Client: A tyrosine on one helix of this zinc-binding protein from Methanocalculus meets all three CDR loops of my nanobody.

The target sequence is: MSYTIITCSGISNTGKLTTRSAALLYQRCAGEIDCCIPATRECEVIDEVLRHTEELLILDGCTDCCALKKIHHLQRRPDHHIIATECGIVKNGMKEPTFSEIEELTAVIQKRIKRG

The starting nanobody is: QVQLVESGGGLVQAGGSLRLSCAASGITFSDYHMAWYRQDPGKQRALVARITSNGRTIYDDSVKGRFTISRDNAKNTVHLQMNSLKPEDTAVYYCNALSFTGESDYWGQGTQVTVSS

Modelled complex:
Amino acid sequence: MSYTIITCSGISNTGKLTTRSAALLYQRCAGEIDCCIPATRECEVIDEVLRHTEELLILDGCTDCCALKKIHHLQRRPDHHIIATECGIVKNGMKEPTFSEIEELTAVIQKRIKRG
Amino acid sequence: QVQLVESGGGLVQAGGSLRLSCAASGITFSDYHMAWYRQDPGKQRALVARITSNGRTIYDDSVKGRFTISRDNAKNTVHLQMNSLKPEDTAVYYCNALSFTGESDYWGQGTQVTVSS
Repeated sequence: MSYTIITCSGISNTGKLTTRSAALLYQRCAGEIDCCIPATRECEVIDEVLRHTEELLILDGCTDCCALKKIHHLQRRPDHHIIATECGIVKNGMKEPTFSEIEELTAVIQKRIKRG
Repeated sequence: QVQLVESGGGLVQAGGSLRLSCAASGITFSDYHMAWYRQDPGKQRALVARITSNGRTIYDDSVKGRFTISRDNAKNTVHLQMNSLKPEDTAVYYCNALSFTGESDYWGQGTQVTVSS
């Protein structure tokens, strides 16, 4: 079973966190993650990746849910949706995410995809 | 500057084989997913095969079992071995590089593959 991760990739700490955690997960989970792609990419690029996606994970930084909204616009449903602020990570302006926050979110994602 | 240069296209009889090659420069090749896309006249480009930066392969159902994508990170090349070719495989084939974060992509100029019946 393989996943594509769509990331919010916004400029807030939690948005940047989605990008950093997805990249780390891709590097650590050989065979589980096929692709990471920011929700800010062109619809055509995202659609092409989704056509060959078995499982879809949406990773949002906060309850604004920018990545989820993009996927709904493309008329696709996620298999998993994770919001960083609902995992105990605090939105804190445009600061860089800490290594601890990256590891924490990455661990949450790994646990979710292993159950599915 | 980034360059992707395709080669190996041409005319071949149905049932025959071709091997497409793409040489990449100007990128850290091992950080990129490499892919072959095809374009039919008047249509959008469609994925034929992708090989991820970690070596996983993804194929369109129409070519599964007939085409094989491979990469050589030491030579910065990606290849598409096309076997059991059919007339419907006729198209322009493009090399594509997508960063493993999905943030950037690059395209080659394309190479024509023509399969005669």

How do the two fit together?

Consultant: Every structure and every shift in binding here is computed, not measured. Numbering runs sequentially along each chain, not by an antibody scheme.

That tyrosine is target Tyr26. The binder's His33 and Phe100 rest against it, while its Ser53 and Asn54 make hydrogen bonds to it. Binder Arg56 forms a salt bridge with target Asp34, and binder Asp105 another with target Arg41. In CDR3, Gly102 pairs backbone to backbone with target Cys36. Framework residues Tyr37 and Leu47 lie against target Glu48.

Client: Does L98M improve complementarity at the interface with the target?

Consultant: Yes, predicted binding improves, and this mutant becomes the baseline on which the next change is made. In CDR3, Leu98 only grazes target Cys35 and Arg41, and methionine just as lightly brushes target Val45. Binder Leu47 also loses its contact with target His52. A flexible, unbranched side chain may settle more easily here, but the contacts do not explain the gain.

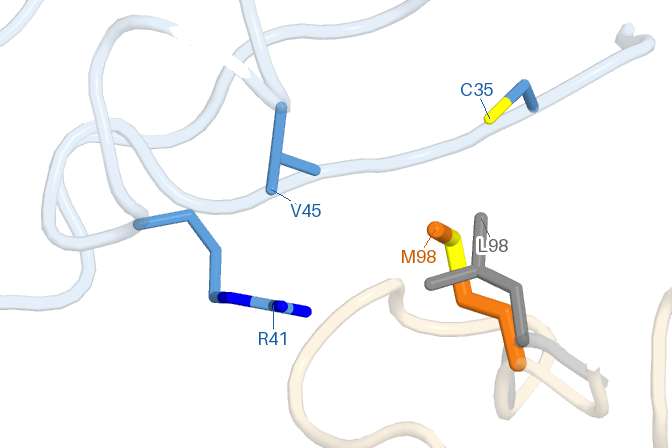
L98M beside target Cys35, Arg41 and Val45, with the old side chain in gray, the new one in orange and target residues in blue. Each close-up shows one of several predicted models, with close polar atoms joined by dashes; only those that persist from model to model count as bonds in the text.

Client: Is binding to the target diminished in the Y59F mutant?

Consultant: No, it is predicted to be about the same, and the baseline keeps Tyr59. Either ring at this CDR2 position only skims target His52, so the hydroxyl seems dispensable. Binder Tyr37 gains contact with target Glu48, and binder Asn54 with target Tyr26, to no clear benefit.

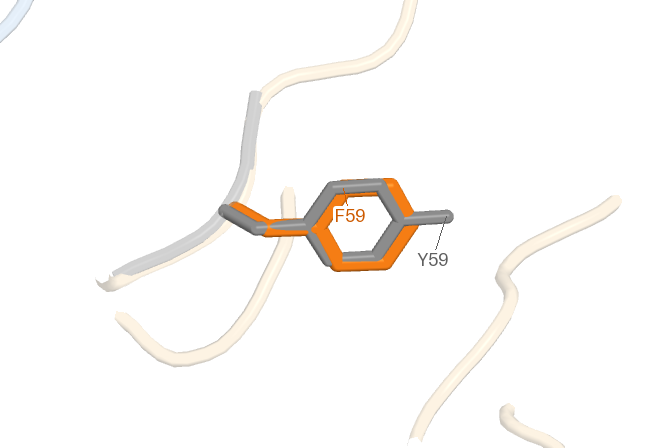
Y59F, with no target residue near enough to be drawn.

Client: Is this binder improved by N54W?

Consultant: It appears not; modelled binding is far worse. Asn54 in CDR2 lies against target Ala30 and hydrogen-bonds to that residue's backbone, while its own backbone bonds to target Tyr26. With tryptophan, the nanobody cannot be placed reliably, so there are no new contacts to read. A large ring is probably a poor substitute for a small amide so close to the target backbone.

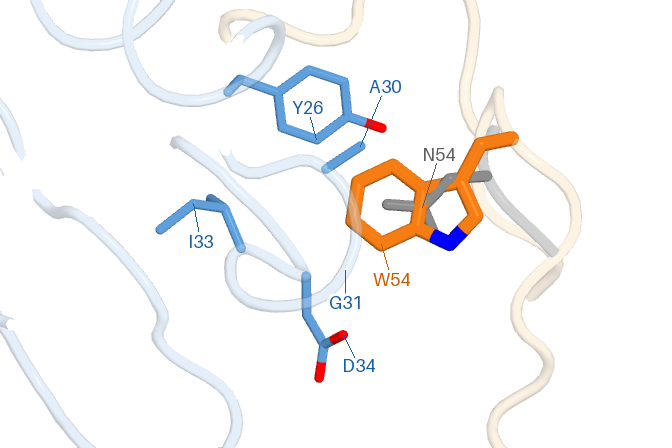
N54W with target Tyr26, Ala30, Gly31, Ile33 and Asp34.

Client: Is S53H bad news for binding?

Consultant: Yes, the prediction is very bad news, so Ser53 stays. This CDR2 serine hydrogen-bonds to target Tyr26, whereas the histidine mutant has no dependable bound arrangement. The likely reading is that a hydroxyl fits beside the tyrosine and an imidazole ring crowds it.

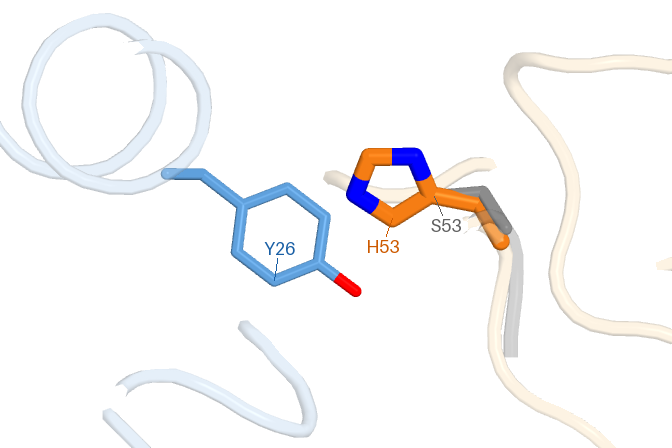
S53H next to target Tyr26.

Client: Does N54D give a better match to the target?

Consultant: No, computed binding worsens sharply. Asparagine's links to target Tyr26 and Ala30 give way to a complex too uncertain to interpret. Aspartate has nearly the same shape, but its side chain cannot donate a hydrogen bond to a backbone carbonyl, and it would bring negative charge near target Asp34. Either could contribute.

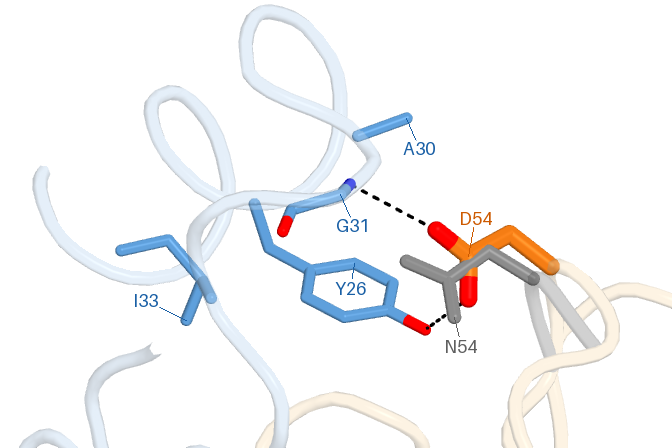
N54D with target Tyr26, Ala30, Gly31 and Ile33.

Client: Is binding weakened in the D105P mutant?

Consultant: Yes, it is predicted to be greatly weakened. Asp105 in CDR3 forms the salt bridge with target Arg41, and with proline no trustworthy placement emerges. Proline both removes the charge and constrains the backbone, and this mutant cannot separate those effects.

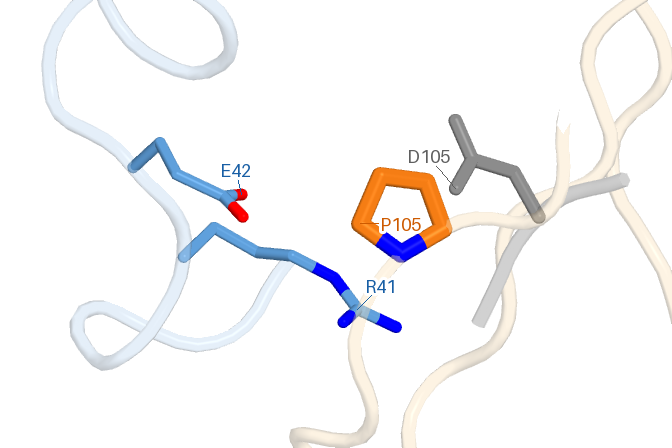
D105P near target Arg41 and Glu42.

Client: Does the binder benefit from G102N?

Consultant: It appears not; expected binding falls steeply. Gly102 uses its backbone to hydrogen-bond with target Cys36 and Arg41, and the asparagine mutant finds no convincing position on the target. Such a close approach may leave no room for a side chain, or need a backbone shape that glycine adopts most easily.

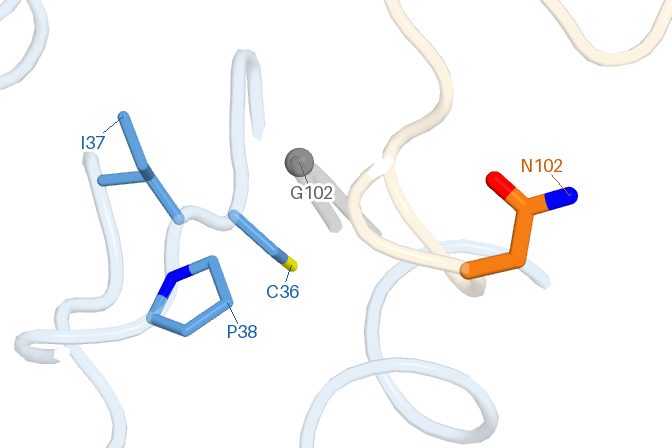
G102N laid onto the baseline's pose, with target Cys36, Ile37 and Pro38.

Client: I would like to ask whether N54V is bad news for binding.

Consultant: Yes, predicted binding is worse, and Asn54 remains. Valine still lies against target Ala30 but makes neither of asparagine's hydrogen bonds. Added framework contacts, Tyr37 with target Glu48 and Leu47 with target His52, do not make up the difference. This suggests that the position needs polar bonding as well as a suitable size.

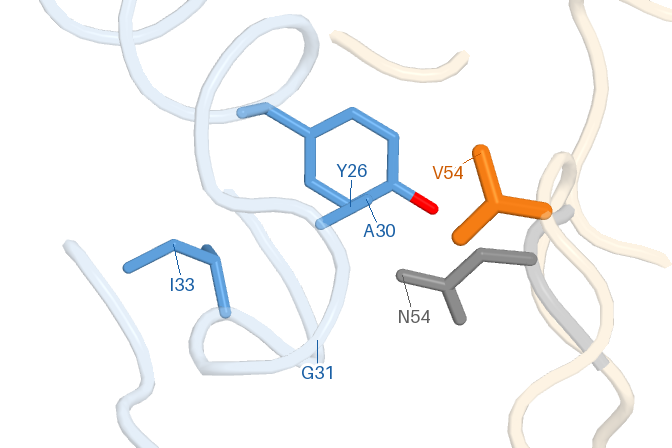
N54V with target Tyr26, Ala30, Gly31 and Ile33.

Client: Does T101D improve complementarity at the interface?

Consultant: No, modelled binding worsens, and the change is dropped. Thr101 in CDR3 sits loosely by target Ala23, Cys36, Ile37 and Pro38. Aspartate keeps only faint contact with the last three. These neighbours are largely nonpolar, so a carboxylate probably gives up some water without finding a partner.

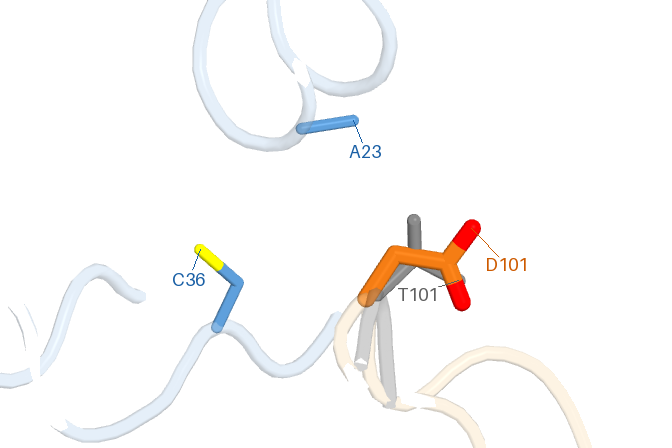
T101D beside target Ala23 and Cys36.

Client: Is binding diminished in the T101M mutant?

Consultant: No, it is predicted to be enhanced, and the baseline becomes L98M/T101M. Where threonine hardly reaches the surface, methionine nestles against target Thr19, Ala22, Ala23 and Cys36, between a helix and a strand. Binder Tyr37 also gains contact with target Glu48. A long, pliable, hydrophobic side chain seems well suited to the space these small residues leave.

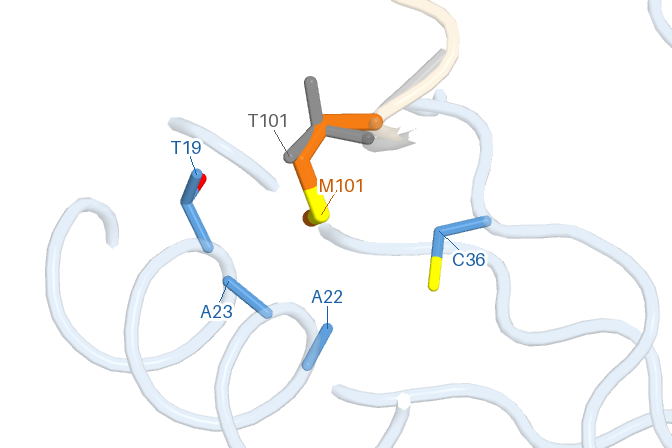
T101M with target Thr19, Ala22, Ala23 and Cys36.

Client: Is this binder improved by M101Y?

Consultant: It appears not; computed binding is far worse, so Met101 stays. Tyrosine keeps contact with target Thr19 and Cys36, adds Thr7 and Pro38, and hydrogen-bonds to Thr7 and Ser9. However, it gives up methionine's fit against target Ala22 and Ala23. The rigid ring may suit the space poorly, and new hydrogen bonds need not repay the cost of burying a hydroxyl.

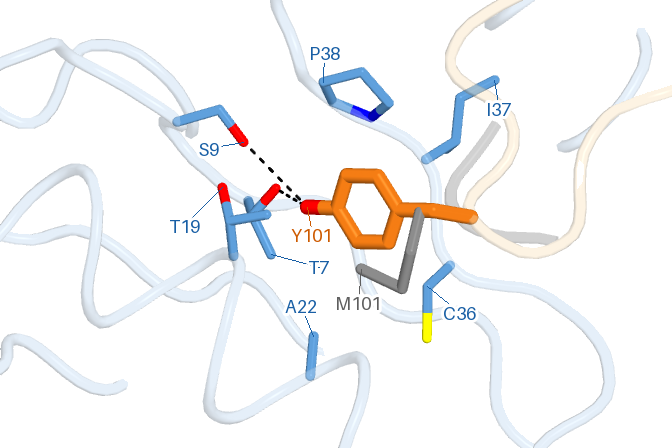
M101Y among target Thr7, Ser9, Thr19, Ala22, Cys36 and Pro38.

Client: Does M98I spell bad news for binding?

Consultant: Yes, expected binding drops, and Met98 is kept. Methionine lightly touches target Arg41 and Val45 in this baseline, while isoleucine holds no consistent contact. Elsewhere, binder Leu47 loses touch with target Glu48, binder Ile58 with target His52, and binder Arg56 loses a hydrogen bond to the backbone of target Gly31. Branching close to the backbone may shift how the whole nanobody sits.

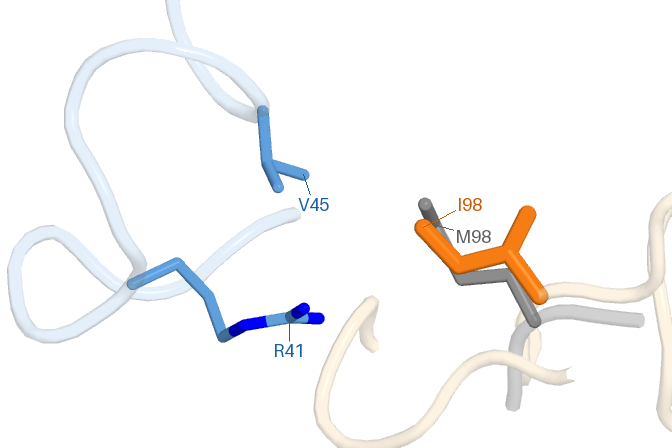
M98I near target Arg41 and Val45.

Client: Does H33M improve the fit to the target?

Consultant: No, predicted binding worsens greatly. His33 in CDR1 leans on target Tyr26, and methionine meets target Cys35 instead. Ring-to-ring contact with the tyrosine apparently offers something that this flexible chain does not replace.

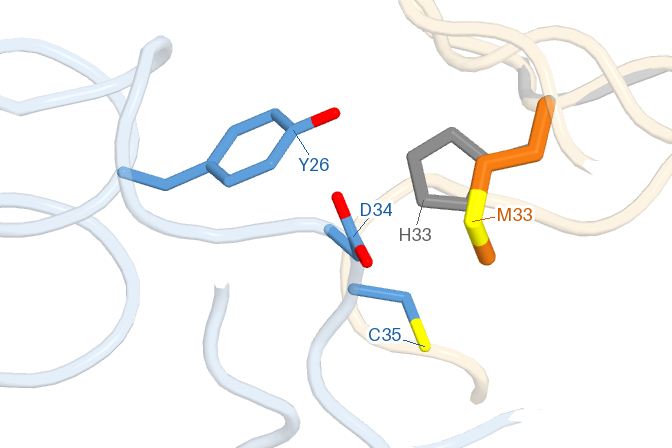
H33M with target Tyr26, Asp34 and Cys35.

Client: Is binding reduced in the I58F mutant?

Consultant: No, modelled binding is essentially unchanged, and the baseline retains Ile58. Both side chains at this CDR2 position rest against target Asp34 and His52, so the larger ring finds no new partner.

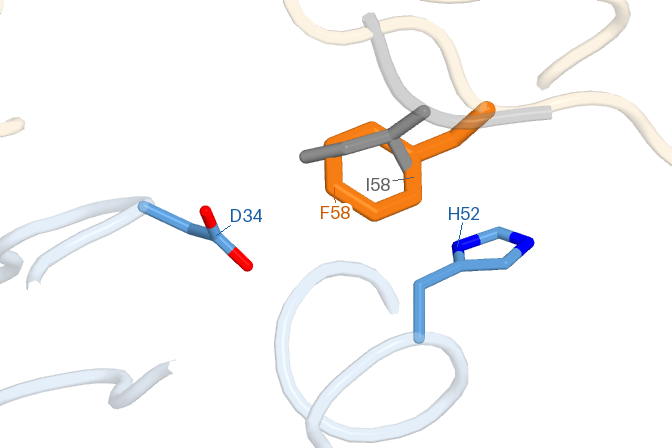
I58F beside target Asp34 and His52.

Client: Is the nanobody improved by T52Y?

Consultant: It appears so; predicted binding is better, and T52Y joins the baseline. Binder Thr52 in CDR2 only brushes target Tyr26 and Asp34, whereas tyrosine lies firmly against target Asp34 and Cys35. Binder Asn54 also gains a hydrogen bond to target Asp34. The ring plausibly fills a gap and helps position its neighbour.

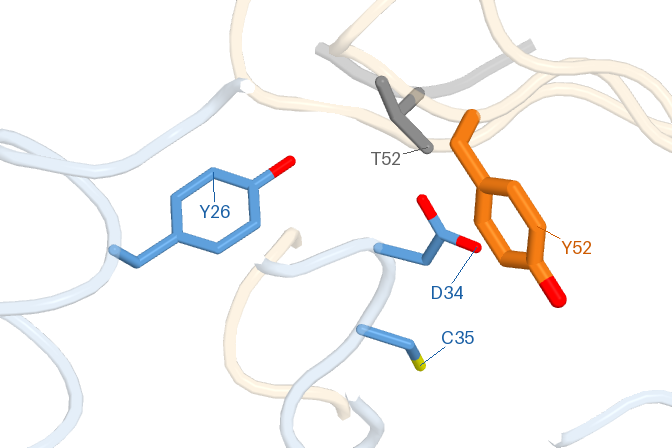
T52Y with target Tyr26, Asp34 and Cys35.

Client: With Tyr52 in the binder, is N54W bad news?

Consultant: Yes, computed binding is worse, and Asn54 stays. Here asparagine hydrogen-bonds to target Asp34 and to the backbones of Ala30 and Ile33. Tryptophan keeps only the Ile33 bond, while pressing against target Tyr26, Gly31 and Asp34, and binder Arg56 gains a salt bridge with target Glu54. The penalty is smaller than on the earlier baseline, but added surface still seems a poor trade for the amide's bonds.

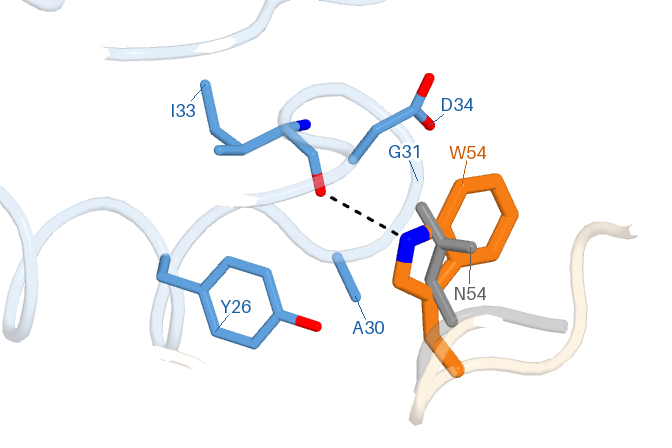
N54W among target Tyr26, Ala30, Gly31, Ile33 and Asp34.

Client: Does I58V improve complementarity with the target?

Consultant: No, predicted binding is about the same, so Ile58 remains. Valine touches target His52 just as isoleucine does. Together with the phenylalanine result, this suggests that the position tolerates hydrophobic side chains of several sizes.

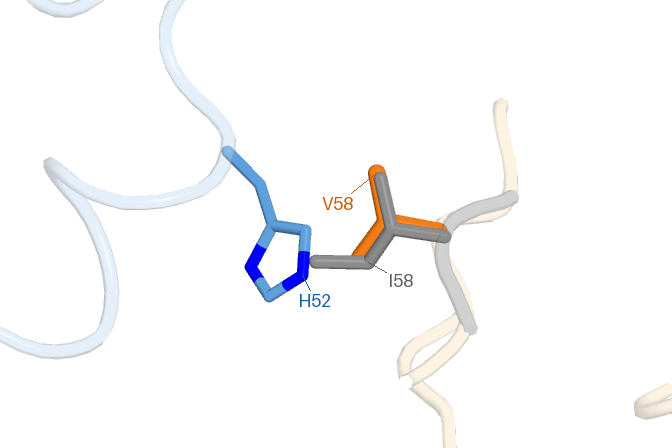
I58V next to target His52.

Client: Is binding diminished in the Y52V mutant?

Consultant: Yes, it is expected to be much diminished, and Tyr52 is kept. Valine still meets target Asp34 but not Cys35, and binder Asn54 loses its hydrogen bond to target Asp34. A new contact between binder Leu47 and target His52 does not compensate. Valine is short and branched like the original threonine, which supports the idea that this position needs reach.

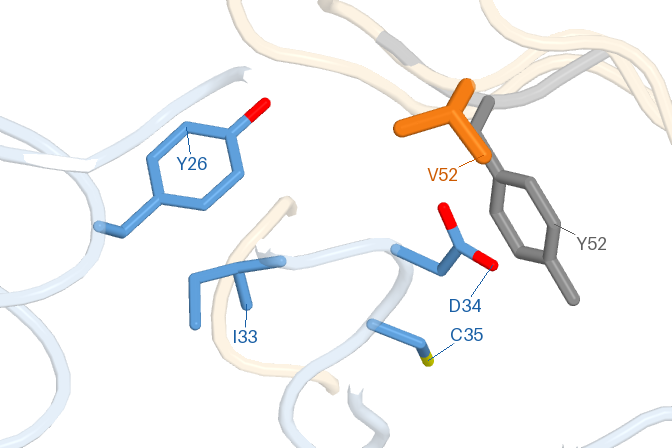
Y52V with target Tyr26, Ile33, Asp34 and Cys35.

Client: Which design comes out best overall?

Consultant: T52Y/L98M/T101M, which is predicted to bind far better than the starting nanobody and has a confidently modelled interface.

Its sequence is: QVQLVESGGGLVQAGGSLRLSCAASGITFSDYHMAWYRQDPGKQRALVARIYSNGRTIYDDSVKGRFTISRDNAKNTVHLQMNSLKPEDTAVYYCNAMSFMGESDYWGQGTQVTVSS

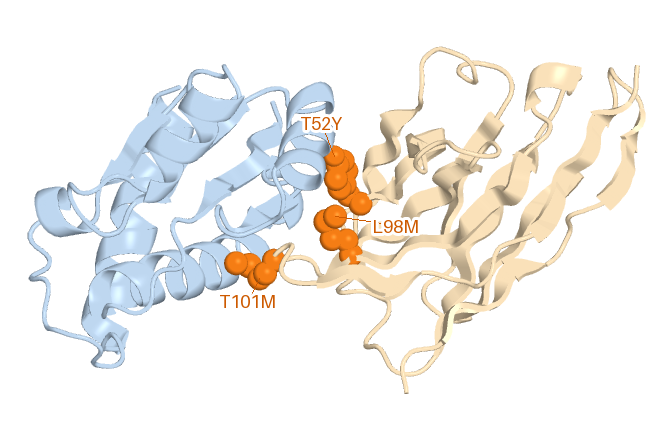
The whole final complex, with the target in pale blue, the binder in pale orange and the T52Y/L98M/T101M side chains as orange spheres.

Client: What does this target want from a binder?

Consultant: The predictions favor surrounding target Tyr26 with the rings of binder His33 and Phe100 and a small hydrogen-bonding partner, Ser53. Around target Asp34, they favor an aromatic residue at binder position 52 that extends to target Cys35, and an asparagine at 54 that also bonds to the target backbone.

In CDR3, they favor backbone pairing of Phe100 and Gly102 with target Cys36. Between those two, a flexible hydrophobic methionine at 101 covers target Thr19, Ala22 and Ala23. Methionine is also preferred at binder position 98, for less evident reasons. Salt bridges complete the modelled interface: binder Arg50 with target Glu48, binder Arg56 with target Asp34, and binder Asp105 with target Arg41, although no mutant tests the two binder arginines. Binder positions 58 and 59 accept the conservative changes tried, without gain.

On the binder, the predictions argue against a charge or a bulky polar ring at 101, short branched residues at 52, isoleucine at 98 and proline at 105. They also favor leaving His33, Ser53, Asn54 and Gly102 as they are.